User: The target is the chaperone modulatory protein CbpM from Pseudomonas putida: MSSTLIVQLDMRTLCQEADVTAECVIEIVEHGIVEPSGRTPEDWLFDDQAPLVTKRAVKLHQELELEWEGVALALELLQEVQQLRSENNMLKQRLGRFIQM

The starting design is a 78-residue minibinder: SGEKLRRYKGFDEYNKAAIIANLVYLTDPHDPSAANVIATLLRAVDSAKRKQEVLDALAEVAAANNSQEFRDVVREFS

Modelled complex:
């Protein structure tokens, strides 16, 4: 994975793709839900996953009435479940090799 | 992790329940890792009313998906 084209979106593009306001994106960044590079909102650059994460965050905030801190934790827990699933699959593959039929 | 569990315990009971509900609907109901995380979070819900609301949702998802994993979680709190 050493040479991957990195797509970077500015604030305007993220707002358009996720159908959100800049104020909403600022909240999402302040709570660590999305982590752009850059010092100020005018300079922020987001990766190509940011629109998806932003849409999910807004959905959780609006539909489940989660405060932004709760949205951040919910998304981190979803990532942890995926990581645990991936580690579990790798362990099963190693055990399968040792449990030869 | 321990850090995430500590943050979770700091939320009010409504937000705790909403976080679990999110996991119940967005994870694979046959994934033992998801079931284990959901059970861990449920043990830290202090409100009996909120806990039962989550258990009812979990039981419905378990039935709809024929999930032994989620059924086992519901059984733990019976």

Where does it sit?

Model: Along a mostly helical stretch of CbpM, where hydrophobic Leu66, Leu73, Leu77, Leu78 and Val81 lie among charged Glu76, Glu80 and Arg85. All structures and binding effects here are computed, not measured. Each candidate is made from and compared with the template, the best design so far.

User: Does a candidate with Phe11 to Asn, Asn22 to Gln and Ser33 to Phe gain or lose affinity?

Model: It loses predicted affinity. In the template, these positions touch target Glu69, Gly70 and Leu73, then Leu60 and Leu64, then Leu84. The candidate has no reliable pose, and no single edit can be blamed.

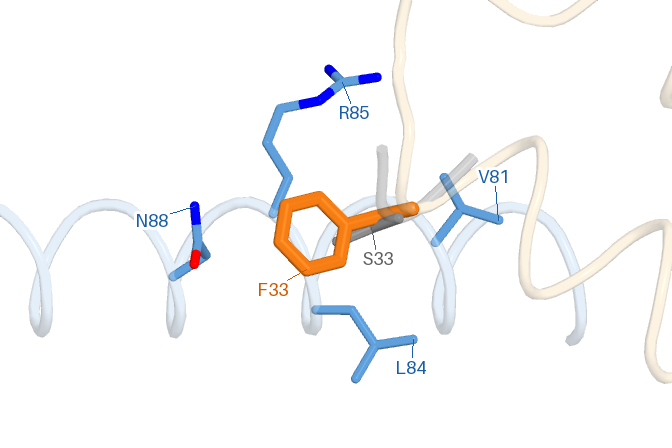
Ser33 to Phe near target Leu84 and Asn88, with the old side chain gray, the new one orange and target residues blue. Each close-up shows one of several predicted models, with close polar atoms joined by dashes; the discussion ignores those that don't recur across predictions.

User: I only have budget for improvements. Does Ser33 to Met qualify?

Model: It doesn't; predicted binding is flat. Both side chains rest against target Leu84, and the longer methionine finds no additional partner.

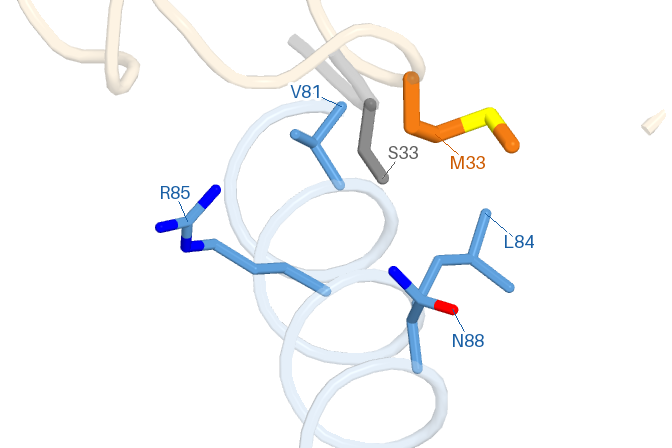
Ser33 to Met beside target Val81 and Leu84.

User: Rank Ile19 to Gln, Asn22 to Val and Thr27 to Ile, together, against the template.

Model: The template is predicted to bind more strongly. Its Ile19 grazes target Leu66, Gly70, Leu73 and Leu77, while its Thr27 brushes target Leu78 and Val81. Polar glutamine may suit those leucines poorly, but three edits and an uncertain pose leave the cause open.

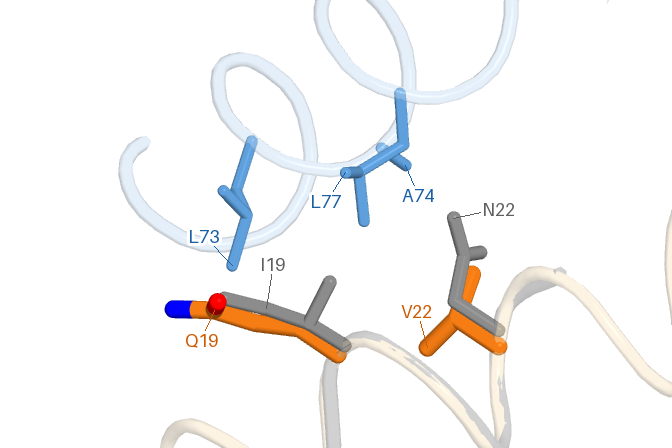
Ile19 to Gln and Asn22 to Val near target Leu73, Ala74 and Leu77, with the old binder overlaid on the new pose.

User: How do Lys4 to His, Ala18 to Phe and Asp31 to Glu look together?

Model: Poor; modelled binding deteriorates. The original residues supply a salt bridge to target Glu80 and packing on target Leu66 and Arg85, respectively. The candidate cannot be placed reliably enough to say which survive.

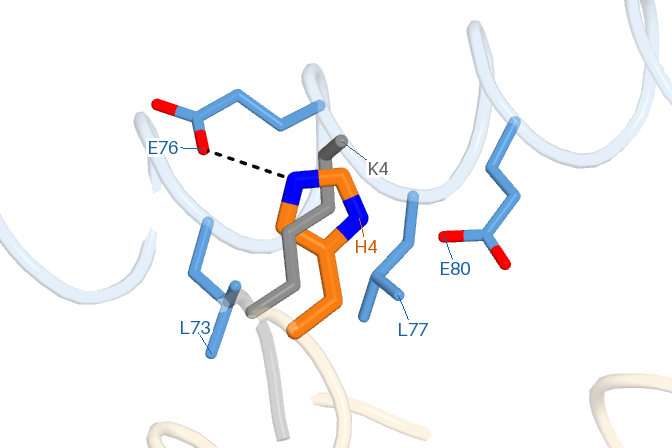
Lys4 to His beside target Glu76 and Glu80.

User: Does Phe11 to Lys gain or lose affinity?

Model: It is predicted to lose affinity. The binder's loop lays Phe11 across target Glu69, Gly70 and Leu73. A flexible, charged lysine probably covers that patch less well, though its placement is uncertain.

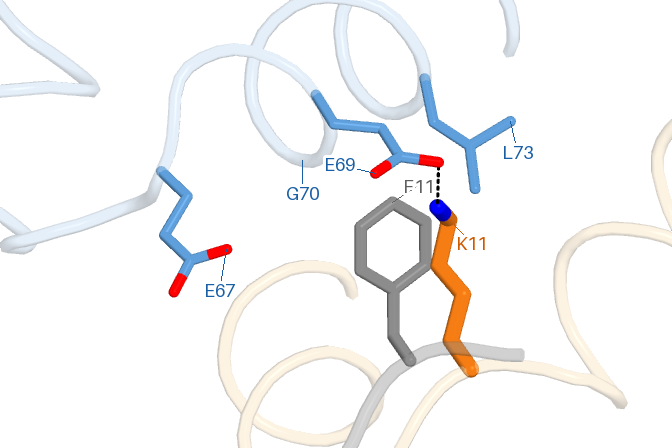
Phe11 to Lys near target Glu69, Gly70 and Leu73.

User: Does Val37 to Tyr qualify as an improvement?

Model: It qualifies; predicted binding goes up. Valine, in the binder's third helix, reaches only target Val81. Tyrosine also lies against target Leu77, Glu80 and Leu84 and hydrogen-bonds to Glu80, so its large ring plausibly covers surface that valine leaves bare. Tyr37 joins the template.

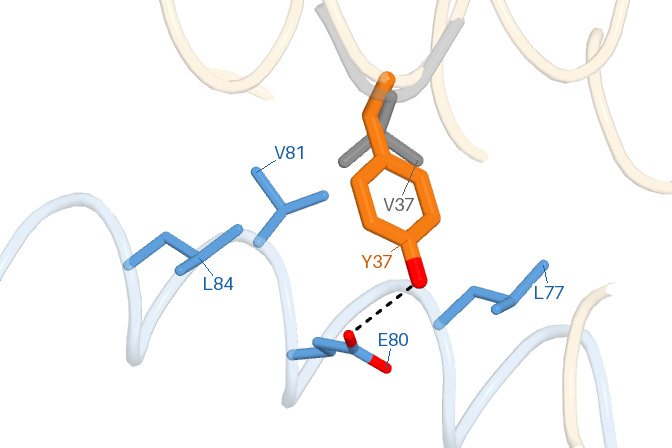
Val37 to Tyr among target Leu77, Glu80, Val81 and Leu84.

User: Which binds more strongly, Phe11 to Tyr or this new template?

Model: The template, by prediction. Tyrosine hydrogen-bonds to the backbone of target Glu69 and Gly70 but stops packing on Glu69. Those bonds may not repay the cost of stripping water from the hydroxyl.

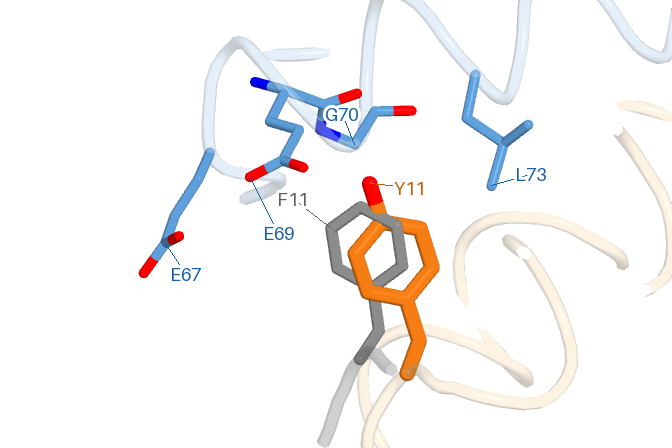
Phe11 to Tyr beside target Glu69 and Gly70.

User: How does combining Arg7 to Phe, Thr27 to Met and Asp28 to Tyr look?

Model: Very poor; predicted binding deteriorates sharply. The template's Arg7 and Asp28 form salt bridges with target Glu76 and Arg85, and its Thr27 touches target Val81. Removing both charges is a plausible cause, but there is no dependable pose to check.

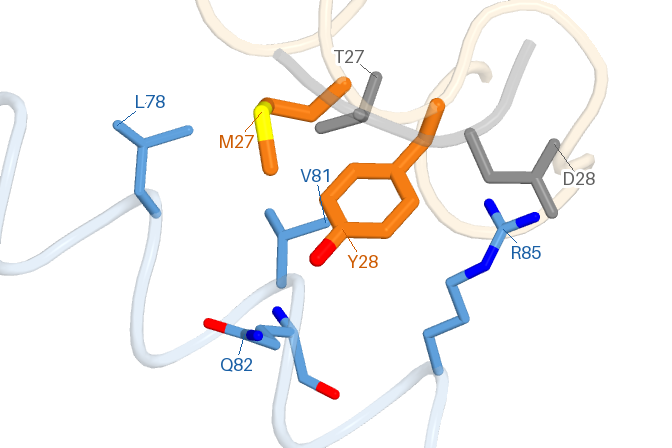
Asp28 to Tyr and Thr27 to Met near target Val81 and Arg85.

User: Is affinity gained or lost with Ser1 to Asn, Phe11 to Tyr and Tyr14 to Val?

Model: A large loss is predicted. The template's Ser1 backbone hydrogen-bonds to target Glu80, and its Tyr14 to the backbone of target Leu64, which a valine side chain cannot do. Phe11 to Tyr costs less alone, so the other edits probably add harm, although the pose is unresolved.

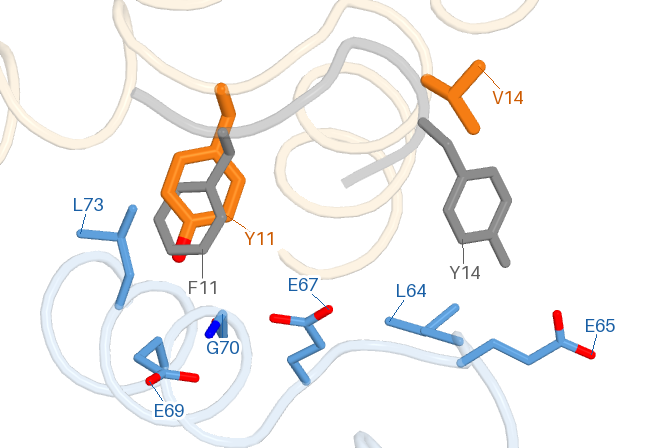
Phe11 to Tyr and Tyr14 to Val near target Leu64, Glu65 and Gly70.

User: Does Leu23 to Tyr earn a place in my budget?

Model: It doesn't; computed binding falls steeply. Leu23, in the binder's second helix, nestles against target Leu77 and Leu78. Tyrosine may be too bulky there, and no credible pose emerges.

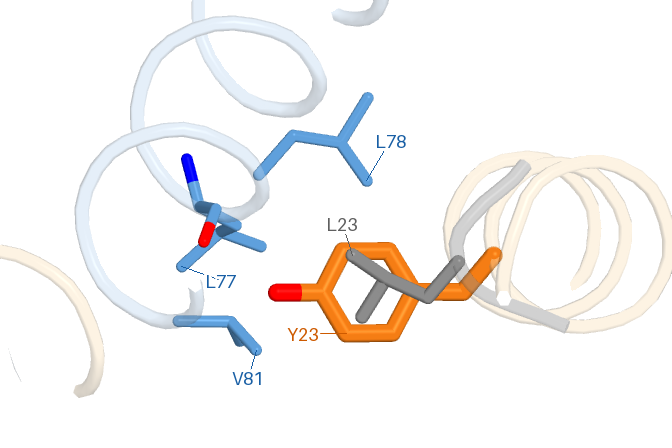
Leu23 to Tyr beside target Leu77, Leu78 and Val81.

User: Rank Phe11 to Val against the template.

Model: The template is expected to bind more strongly. Valine only skims target Leu73 and loses Glu69 and Gly70. Being hydrophobic seems insufficient without the ring's reach.

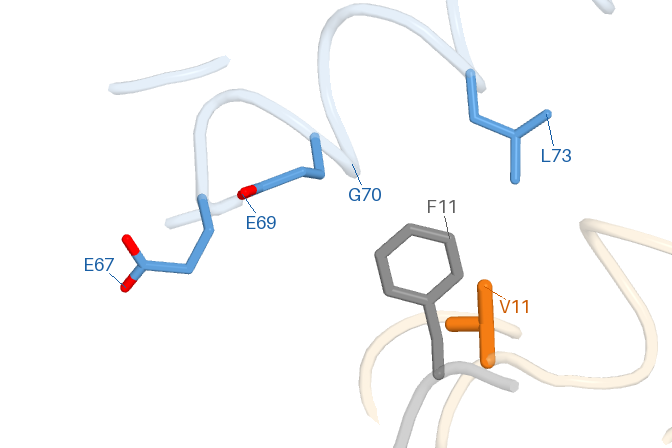
Phe11 to Val near target Glu69, Gly70 and Leu73.

User: How does Lys4 to Leu look?

Model: Poor; predicted binding weakens. From the binder's first helix, leucine still covers target Leu73, Glu76 and Leu77, but meets Glu80 without a salt bridge. Binder Tyr37 also loses its hydrogen bond to that glutamate. These polar losses may matter in this particular template.

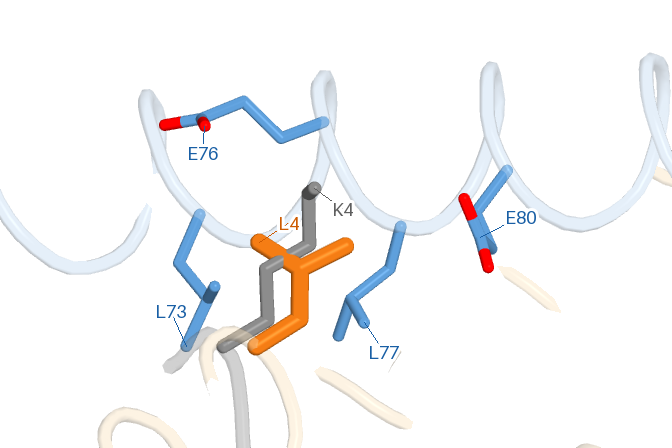
Lys4 to Leu beside target Leu77 and Glu80.

User: Does Lys4 to Leu with Asn15 to Ser and Leu26 to Glu gain or lose affinity?

Model: It gains a great deal of predicted affinity, and all three edits enter the template. Binder Leu4 packs as it does alone, Ser15 loosens contact with target Leu66, and Glu26 keeps leucine's contact with target Leu78. These contacts don't explain the gain. Since Lys4 to Leu alone fares worse, the benefit depends on one or both companions.

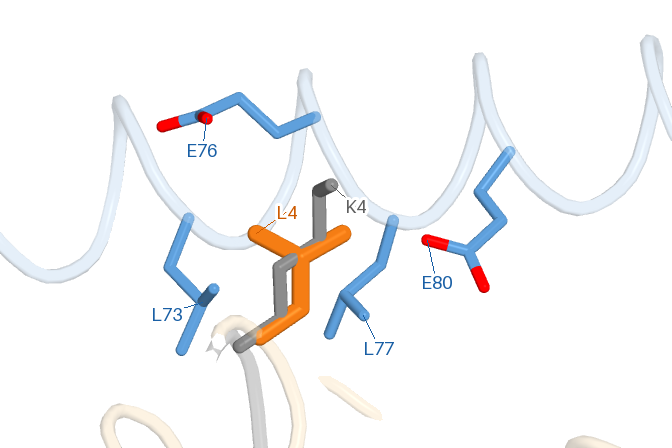
Lys4 to Leu among target Leu73, Glu76, Leu77 and Glu80.

User: Does Leu4 to Arg qualify as an improvement?

Model: It doesn't; modelled binding is level. Arginine keeps target Leu73 and Leu77 and trades packing on Glu76 and Glu80 for salt bridges. Binder Glu3 also comes near target Glu76, and that repulsion may offset them. Leu4 stays.

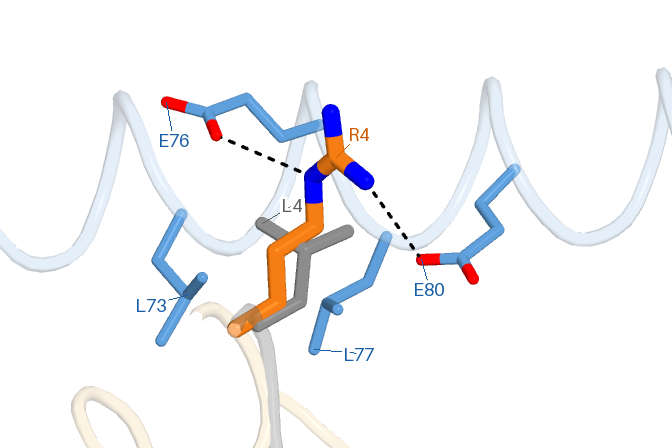
Leu4 to Arg beside target Glu76 and Glu80.

User: Which is stronger, Tyr14 to Lys or the template?

Model: Neither; they are predicted to be about equivalent. A hydrogen bond to the backbone of target Leu64 gives way to a salt bridge with target Glu65, apparently an even exchange. Tyr14 stays.

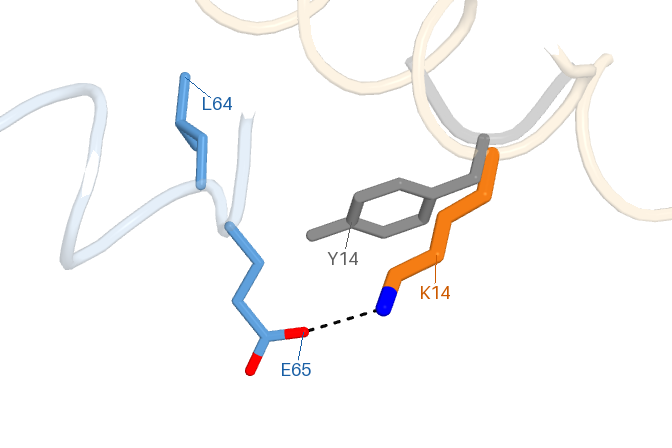
Tyr14 to Lys near target Leu64 and Glu65.

User: How does Leu23 to Trp look?

Model: Very poor; expected binding drops heavily. No trustworthy pose replaces leucine's fit against target Leu77 and Leu78. As with tyrosine, the likely problem is too little room for a large ring.

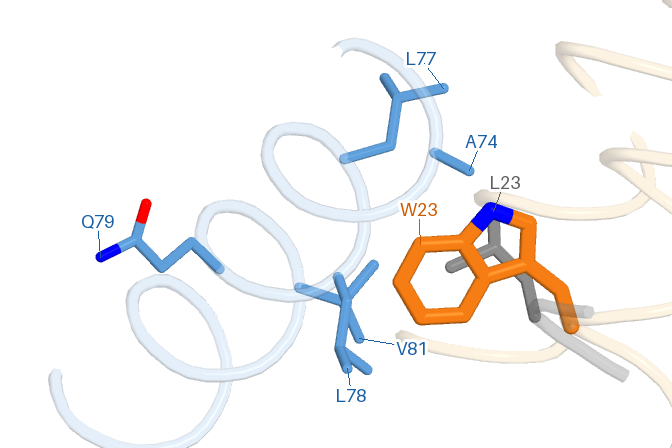
Leu23 to Trp beside target Ala74, Leu77 and Leu78.

User: Does Tyr8 to Leu gain or lose affinity?

Model: It gains slightly in the prediction. Tyrosine hardly reaches target Leu73, whereas leucine settles against it. Binder Ile19, Asn22 and Leu23 also pick up target Gly70, Leu64 and Val81, respectively, suggesting closer seating, though binder Ser1 loses its hydrogen bond. Leu8 joins the template.

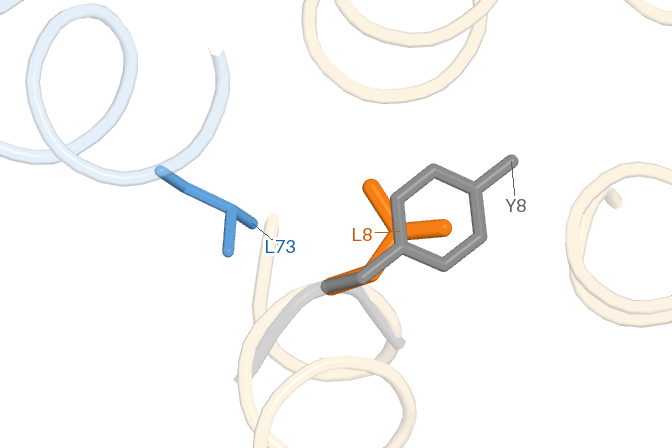
Tyr8 to Leu beside target Leu73.

User: Is Ala18 to Gly worth my budget?

Model: It isn't; predicted binding goes down. Alanine lightly touches target Leu64 and Leu66, glycine only Leu64, and binder Tyr14 loses its bond to the target backbone. Glycine may also loosen the binder's second helix.

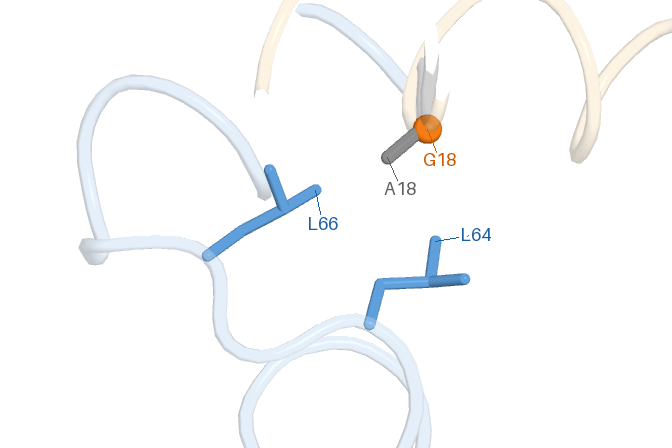
Ala18 to Gly near target Leu64 and Leu66.

User: Rank Asn22 to Ala against the template.

Model: Their computed binding looks equivalent. Packing on target Leu64 fades to a light touch, while binder Glu26 gains salt bridges to target Arg56 and Lys59, perhaps compensating. Asn22 stays.

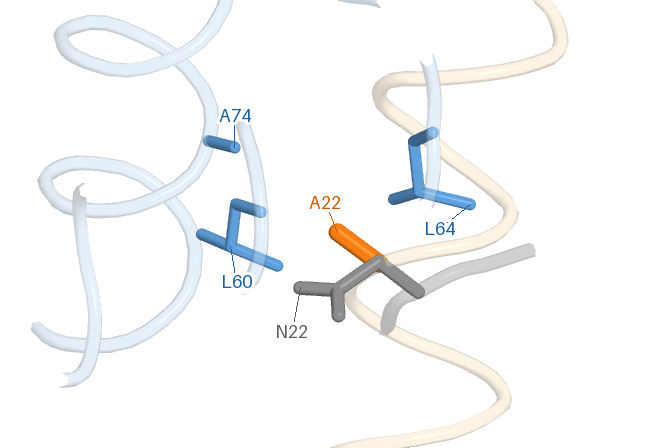
Asn22 to Ala near target Leu60, Leu64 and Ala74.

User: Which design is best overall?

Model: The one carrying Lys4 to Leu, Tyr8 to Leu, Asn15 to Ser, Leu26 to Glu and Val37 to Tyr. It has a confidently modelled interface and is predicted to bind far better than the start: SGELLRRLKGFDEYSKAAIIANLVYETDPHDPSAANYIATLLRAVDSAKRKQEVLDALAEVAAANNSQEFRDVVREFS

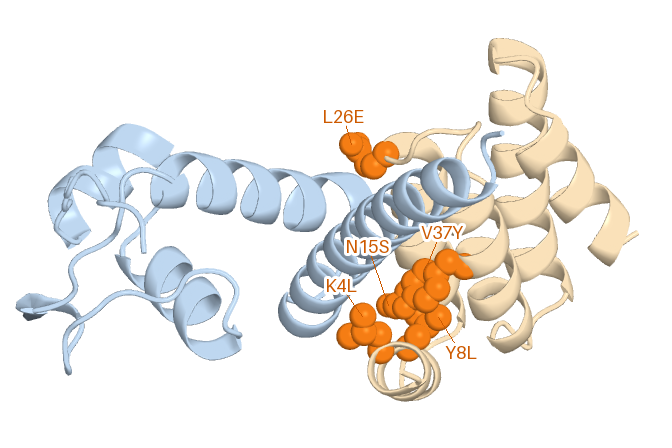
The final complex, with the target pale blue, the binder pale orange and side chains that differ from the start as orange spheres.

User: What does this target want from a binder?

Model: The predictions favor covering the target helix from Gly70 to Leu84 with well-fitted, largely hydrophobic side chains. On the binder, that means a plain aromatic ring at Phe11, a broad one at Tyr37, and aliphatic residues at Leu8, Ile19 and Leu23. Around them, they favor keeping binder Arg7 and Asp28 opposite target Glu76 and Arg85, and taking binder Leu4, Ser15 and Glu26 as a set. Once that set is in, binder position 4 also tolerates arginine, 14 lysine and 22 alanine.

They disfavor large aromatics at binder position 23, glycine at 18, and lysine, valine or tyrosine at 11.